Designing a minibinder against a Deferribacterales AIG2-like domain

The chemical problem at this site is a mixed surface: aromatic and aliphatic side chains lie among acidic groups, small polar residues and exposed loop backbone. A binder has to cover the greasy parts while accommodating the polar ones. The target is a gamma-glutamylcyclotransferase AIG2-like domain-containing protein from Deferribacterales, and the binder is an 81-residue miniprotein that meets it with two helices. Every structure and binding effect described here is computed, and none is measured.

Target sequence: MIIFVYGTLMKGFSGHNEYLTGKEPEAKGYIKGELFHLPEGYPIAIENSVSEVYGEIYCVTEESLFRIREYEDIDEADPLYIEKAVKVYTDREVVQAAVFLASKRYEKQIREKGVPVLSGRWRDFIL

Starting binder: SNGGITIFDRKGLKHAARAMRNAERTDDPGLRRLLLRFTLAILAYLERRADEILREYGPSPALEAMRRQLAEIRRAYERAR

Computed backbone of the complex, before any changes:
């Protein structure tokens, strides 16, 4: 299973330490979208053609992905994040990966309360 | 309705708890400092949110649970800083 992560699941952050322990990214790349930092301390991407969101690609087991999906609460009635297969652009190729993206239901609230991360690079924004 | 508590608030609580748990477990001093900084920032924000929720919506069991969790995380932070 191939996933793309752009926030706390990236290497060097708490989500990686908990769900991707000891793993190296398969590649770095970006998806098309806009990145926001929420005042509650985590990032969220809105998928669109406006900008780029930079992150890391991981190959994960079904068990690891199940744990990540559970933590991201994608099974809630009105989830904040949705899982979607998208194109990830790397220096070598375009890879299809699962990504956790803003639900359309919350886009207006995200734009109102979030701080735009104009670089698309949450690591640089938070560090 | 959760008495003014939003999905954003609940997700923030998860991030704070995880950051604090990881700060307690890591042997890397740089990562520990980063995680404590994240924990403090989220605590400060959500404590203000809890006050706002109380003022706007009044007391509720859900708000009391949120405040208890924040207090637990705050105590762990104070022991670790």
């Amino acid at each position: 299973m191939i996933i793309f992560v752009y926030g706390t699941l990236m290497k060097g952050f708490s989500g990686h330490n908990e769900y991707l322990t000891g793993k190296e990214p398969e590649a770095k790349g970006y998806i098309k979208g806009e990145l926001f930092h929420l005042p509650e301390g985590y990032p969220i991407a809105i998928e669109n053609s406006v900008s780029e969101v930079y992150g890391e690609i991981y190959c994960v087991t079904e068990e690891s992905l199940f744990r990540i999906r559970e933590y991201e609460d994608i099974d809630e009635a009105d989830p904040l994040y949705i899982e979607k297969a998208v194109k990830v652009y790397t220096d070598r190729e375009v890879v299809q990966a699962a990504v956790f993206l803003a639900s359309k239901r919350y886009e207006k609230q995200i734009r109102e309360k979030g701080v735009p991360v104009l670089s698309g690079r949450w690591r640089d924004f938070i560090l | 309705s959760n008495g003014g508590i939003t999905i954003f608030d609940r997700k923030g609580l998860k991030h704070a708890a995880r950051a604090m748990r990881n700060a307690e477990r890591t042997d890397d001093p740089g990562l520990r400092r980063l995680l404590l900084r994240f924990t403090l920032a989220i605590l400060a924000y959500l404590e203000r949110r809890a006050d706002e929720i109380l003022r706007e919506y009044g007391p509720s069991p859900a708000l009391e649970a949120m405040r208890r969790q924040l207090a637990e995380i705050r105590r762990a932070y104070e022991r670790a800083r």

Each mutant is made from the template, meaning the best design so far, and is compared with it. All changes are in the binder.

1. The first mutant combines R21->L in helix 1, where the arginine forms a salt bridge with target E18, and L34->D in helix 2, where the leucine rests against target L127. It ranks worse and is dropped. Neither new residue keeps a lasting contact, and binder R18 leaves target S14. Losing the ion pair or putting a carboxylate beside a leucine could each be responsible.

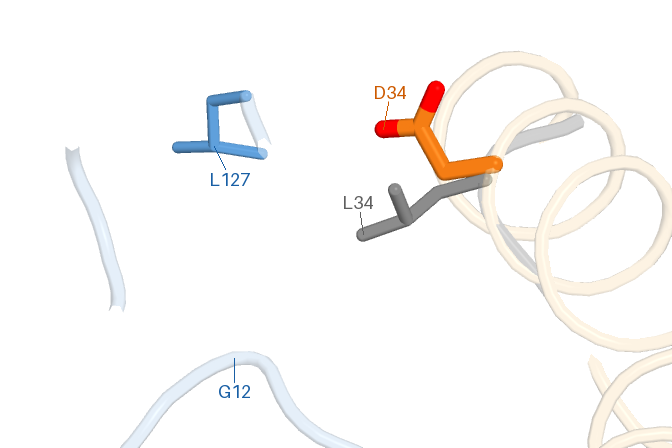
L34->D near target G12 and L127, with the old side chain in gray, the new one in orange and target residues in blue. The close-ups each come from a single predicted structure, whose polar contacts are dashed; a bond that most other predictions lack is treated as absent in the text.

2. Next come F8->L and L35->F. Binder F8, in helix 1, sits in a pocket lined by target L38, E40, L80, Y106, Q109, I110 and K113, and its backbone hydrogen-bonds to target Y42; binder L35, in helix 2, only grazes target S14. The pair is predicted to be very damaging and is discarded. No reliable binding arrangement emerges. Leucine may fill the pocket poorly, though the added bulk at 35 could also contribute.

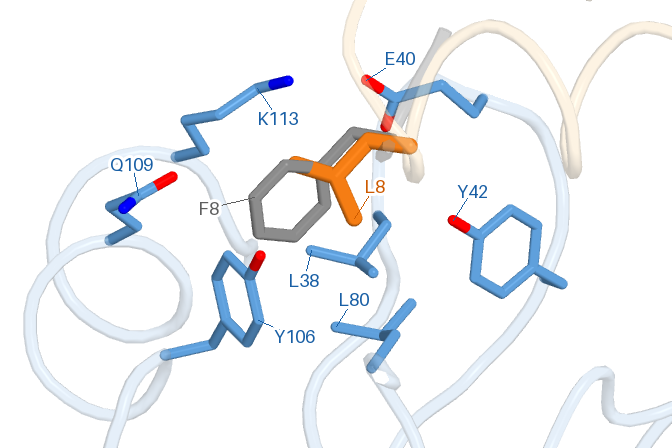
F8->L among target L38, E40, Y42, L80, Y106, Q109 and K113.

3. F8->Y, made alone, adds a hydroxyl to the ring in that pocket. The modelled interaction gets weaker, so F8 stays. Tyrosine keeps the backbone bond and hydrogen-bonds to target Q109, but loses target Y106 and I110. Binder H15, R18 and N22 also gain hydrogen bonds, yet these apparently cannot make up for a ring seated less well.

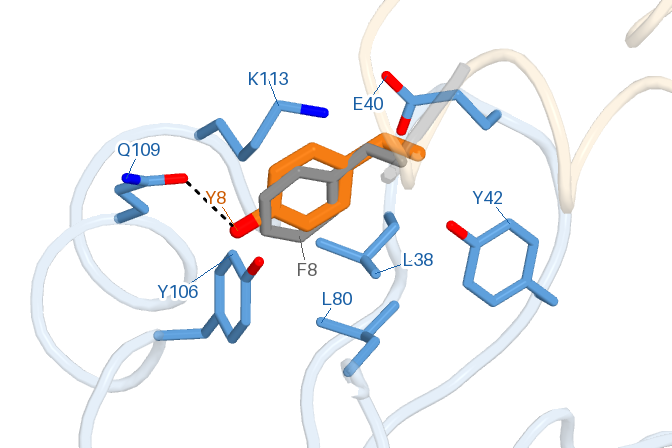
F8->Y with target L38, E40, Y42, L80, Y106, Q109 and K113.

4. K11->E reverses a charge in helix 1. The lysine lies along target Y42 and Y81, hydrogen-bonds to the backbone of Y71 and pairs with E72. The change is expected to hurt and is not kept. Glutamate still touches the target's Y42 and Y81 but now sits close to its E72 and D73, making repulsion the likely cause. Binder R37 and Y45 lose their hydrogen bonds as well.

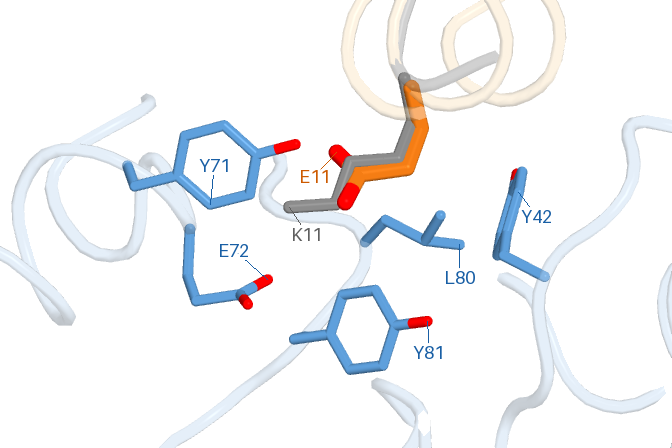
K11->E beside target Y42, Y71, E72, L80 and Y81.

5. G12->M adds a side chain where helix 1 just brushes target E40 and Y42. This mutant ranks far worse, and the glycine remains. The complex can no longer be modelled with confidence. I infer that the helix runs too close to the target here to admit methionine.

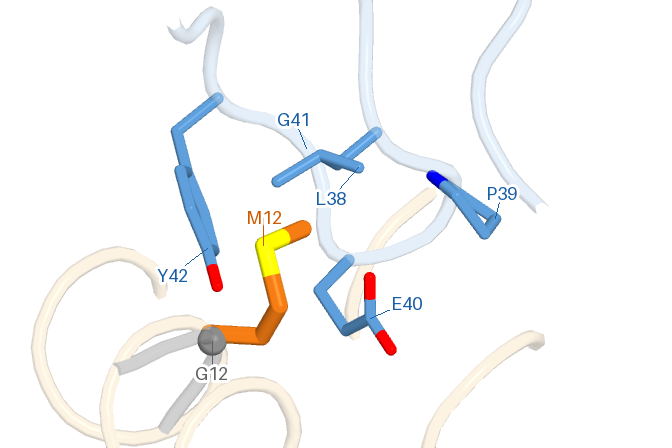
G12->M laid onto the template's pose, with target L38, P39, E40, G41 and Y42.

6. L31->Y and Y45->Q both lie in helix 2. The leucine is at the fringe of target G12 and N17, while the tyrosine covers target P39 and E40 and hydrogen-bonds to E40. The result is expected to be a weaker binder and is set aside. Binder Y31 reaches target G12 and F13, bonding to the F13 backbone, but binder Q45 retains only P39. The loss at E40 may outweigh the new contacts, although the two effects cannot be separated.

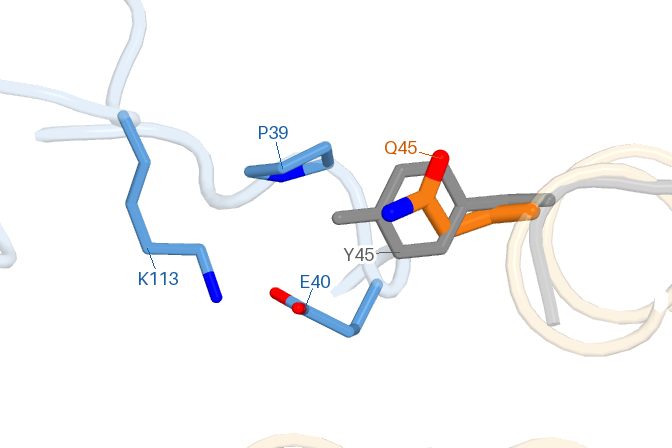
Y45->Q near target P39, E40 and K113.

7. In helix 1, I7->Y replaces a residue nestled against target P79, L80 and Y106, and R21->N removes the partner of target E18. The modelled interaction gets much weaker, leaving the template as it is. No dependable pose is found. Tyrosine may be too large for the isoleucine's place, but the missing arginine could share the blame.

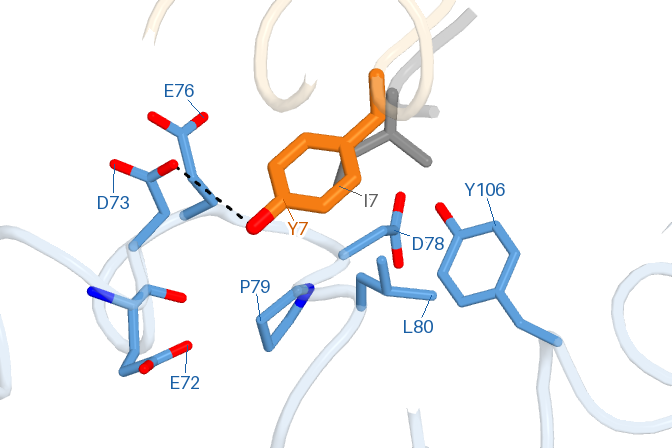
I7->Y with target E72, D73, E76, D78, P79, L80 and Y106.

8. F8->H alters the ring in the pocket by target L38 and L80, and Y45->L alters the one over target P39 and E40. Together they are expected to hurt badly, and neither is retained. The binder's placement becomes uncertain. Histidine is smaller and more polar than phenylalanine, and leucine cannot hydrogen-bond to E40, so either change is a plausible cause.

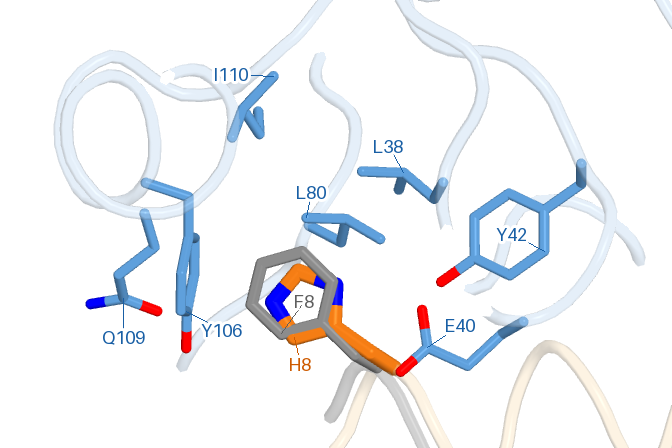
F8->H among target L38, E40, Y42, L80, Y106, Q109 and I110.

9. H15->W enlarges a helix 1 residue that touches target T8 and Y42. It ranks worse, so histidine stays. The indole leaves T8 and lies against target Y42, Y71 and Y81. Binder K11 and K14 gain hydrogen bonds to target backbone, while binder R18 and N22 lose target S14 and binder L34 loses target L127. The larger ring may shift the binder at the expense of its fit elsewhere.

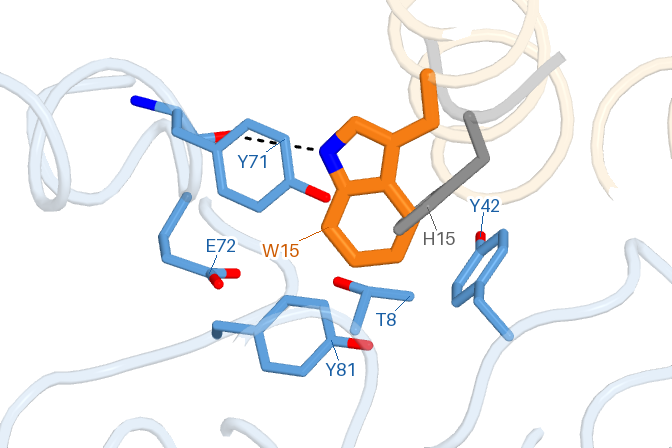
H15->W with target T8, Y42, Y71, E72 and Y81.

10. G12->R puts a long, positive side chain at the binder glycine next to target E40 and Y42. The change is predicted to be severely damaging and is rejected. As with methionine, no convincing complex forms. Even with an acid nearby, lack of room seems to be what matters.

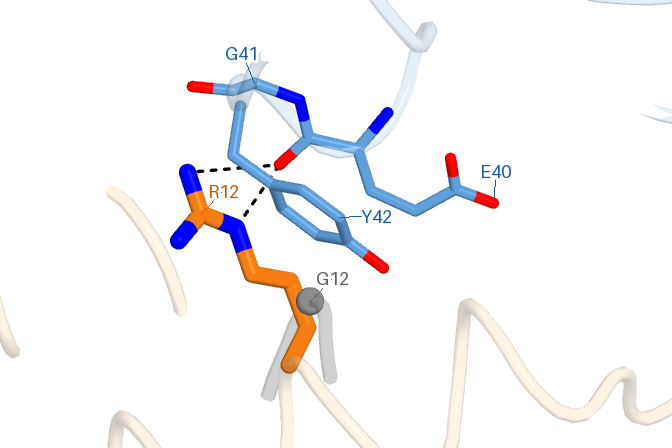
G12->R beside target E40, G41 and Y42.

11. R10->K changes a helix 1 arginine paired with target E76, and R37->G removes a helix 2 arginine that hydrogen-bonds to the backbone of target I126. The combination is predicted to be tolerated, with no gain, so the template stands. Neither replacement holds a contact. Both original interactions probably add little, as is common for flexible side chains at an interface's edge.

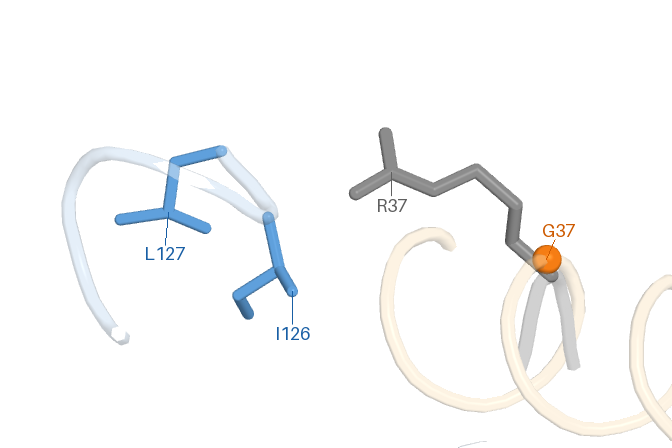
R37->G near target I126 and L127.

12. N22->Q lengthens a helix 1 amide that touches target S14, and A41->S alters a helix 2 residue with no persistent target contact. The modelled interaction gets stronger, and this mutant becomes the template. Binder Q22 hydrogen-bonds to the target's S14 backbone and to N17, while binder S41 still makes no regular contact. Elsewhere, binder R18 bonds to target Y19, and binder F38 trades target I126 for G41. Glutamine's extra reach is the likelier explanation, though it is not tested alone.

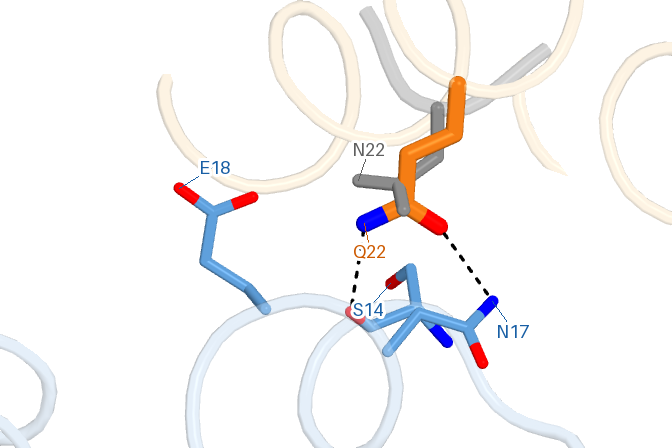
N22->Q with target S14, N17 and E18.

13. F8->Y is now made on the new template, again in the pocket that includes target Y106 and I110. It is expected to be a much weaker binder, and phenylalanine is kept. Tyrosine once more bonds to target Q109 while giving up Y106 and I110, which supports the idea that the hydroxyl displaces the ring. The contacts do not explain why the penalty is larger this time.

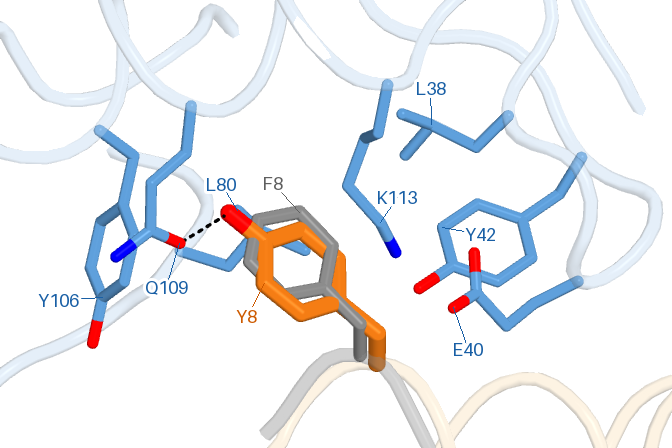
F8->Y on the new template, with target L38, E40, Y42, L80, Y106, Q109 and K113.

14. R10->G removes a side chain that, in this template, only skims target E76. The mutant ranks about the same and is not adopted. Glycine makes no sustained contact, and binder L34 slips off target L127 without evident cost. Like the lysine result, this suggests that position 10 contributes little.

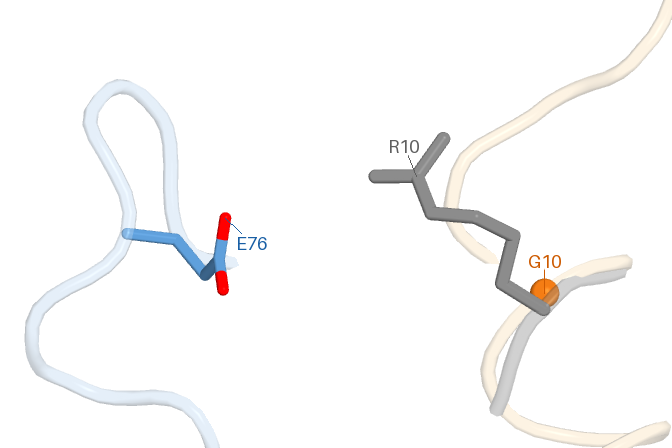
R10->G near target E76.

15. L31->Q places an amide in helix 2 where leucine makes only glancing contact with target G12 and N17. The change is predicted to be highly advantageous and joins the template. Glutamine hydrogen-bonds to both the G12 backbone and N17. Because it is the only change, the credit belongs here, most likely because a similarly sized side chain now satisfies polar groups that leucine could not.

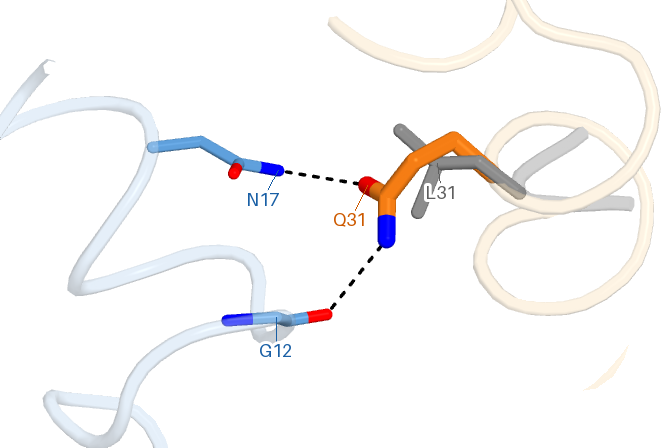
L31->Q with target G12 and N17.

16. L34->F and F38->Y sit a turn apart in helix 2, where the leucine touches target L127 and the phenylalanine touches target G41 and W122. The pair is expected to help and is carried forward. Binder F34 spreads across target F13, I126 and L127. Binder Y38 hydrogen-bonds to the target's G41 backbone and contacts I126 in place of W122, while binder L35 leaves target S14. Broader nonpolar coverage and the new hydrogen bond may both contribute.

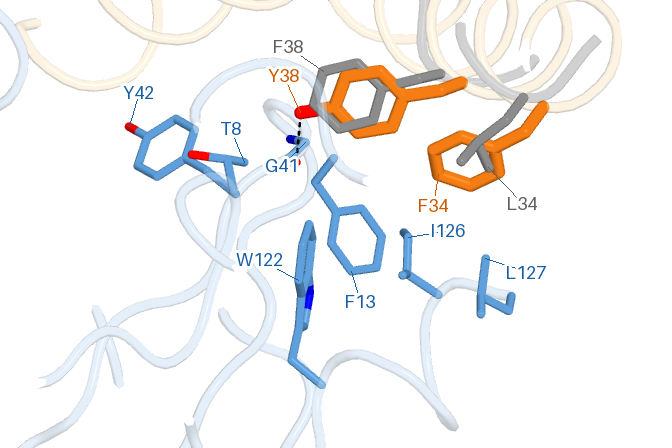
L34->F and F38->Y with target T8, F13, G41, Y42, W122, I126 and L127.

17. H15->F and Q22->L make helix 1 greasier, replacing the histidine against target T8 and Y42 and the glutamine bonded to target S14 and N17. The mutant ranks worse, and neither change is kept. Binder F15 holds the histidine's contacts and adds target Y71; binder L22 still touches S14 and N17 but cannot hydrogen-bond with its side chain. Those lost bonds are a likely cost, though the larger ring at 15 may also be one.

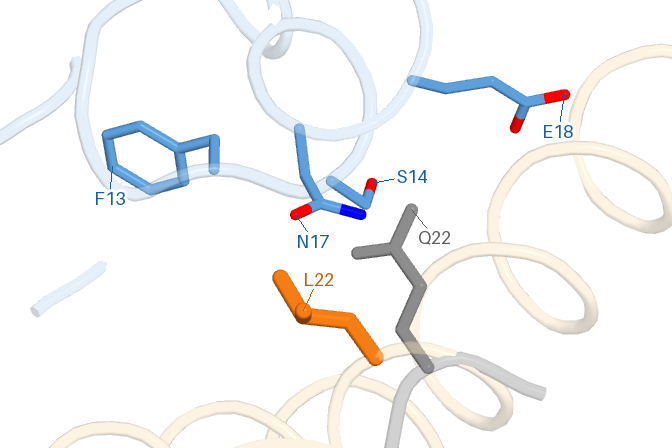
Q22->L beside target F13, S14, N17 and E18.

The best design overall is mutant 16, which carries N22->Q, L31->Q, L34->F, F38->Y and A41->S. It ranks far better than the start, and its interface is predicted with confidence.

Final binder: SNGGITIFDRKGLKHAARAMRQAERTDDPGQRRFLLRYTLSILAYLERRADEILREYGPSPALEAMRRQLAEIRRAYERAR

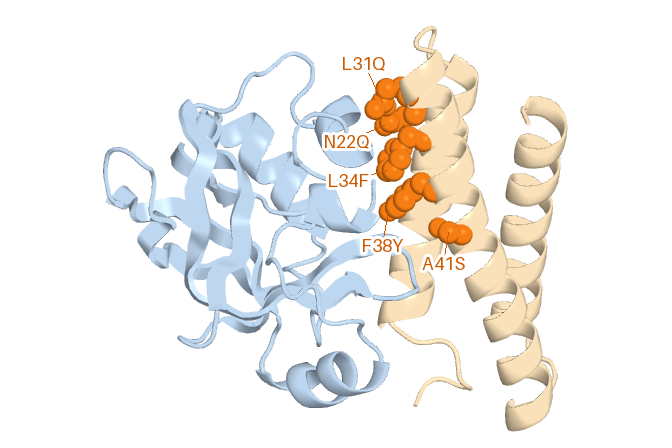
The final complex, with the target in pale blue, the binder in pale orange and side chains that differ from the start as orange spheres.

For this target, the predictions favor a helix 1 anchored by phenylalanine at binder position 8, in the pocket around target L38, L80, Y106 and I110, with I7 alongside. They favor glycine at binder 12, a positive side chain at 11 facing target E72 and D73, and histidine over larger rings at 15. At the polar patch of target G12, S14 and N17, they favor glutamine at binder 31 and, less certainly, at 22. Along helix 2, the preferred set is phenylalanine at 34 over target F13, I126 and L127, tyrosine at 38 reaching the target's G41 backbone, and tyrosine at 45 over target P39 and E40, although each is tested only in combination. Binder positions 10 and 37 appear to matter little. The predictions argue against a hydroxyl on the ring at 8, long side chains at 12, an acid at 11, and extra contacts gained by unseating the existing ones.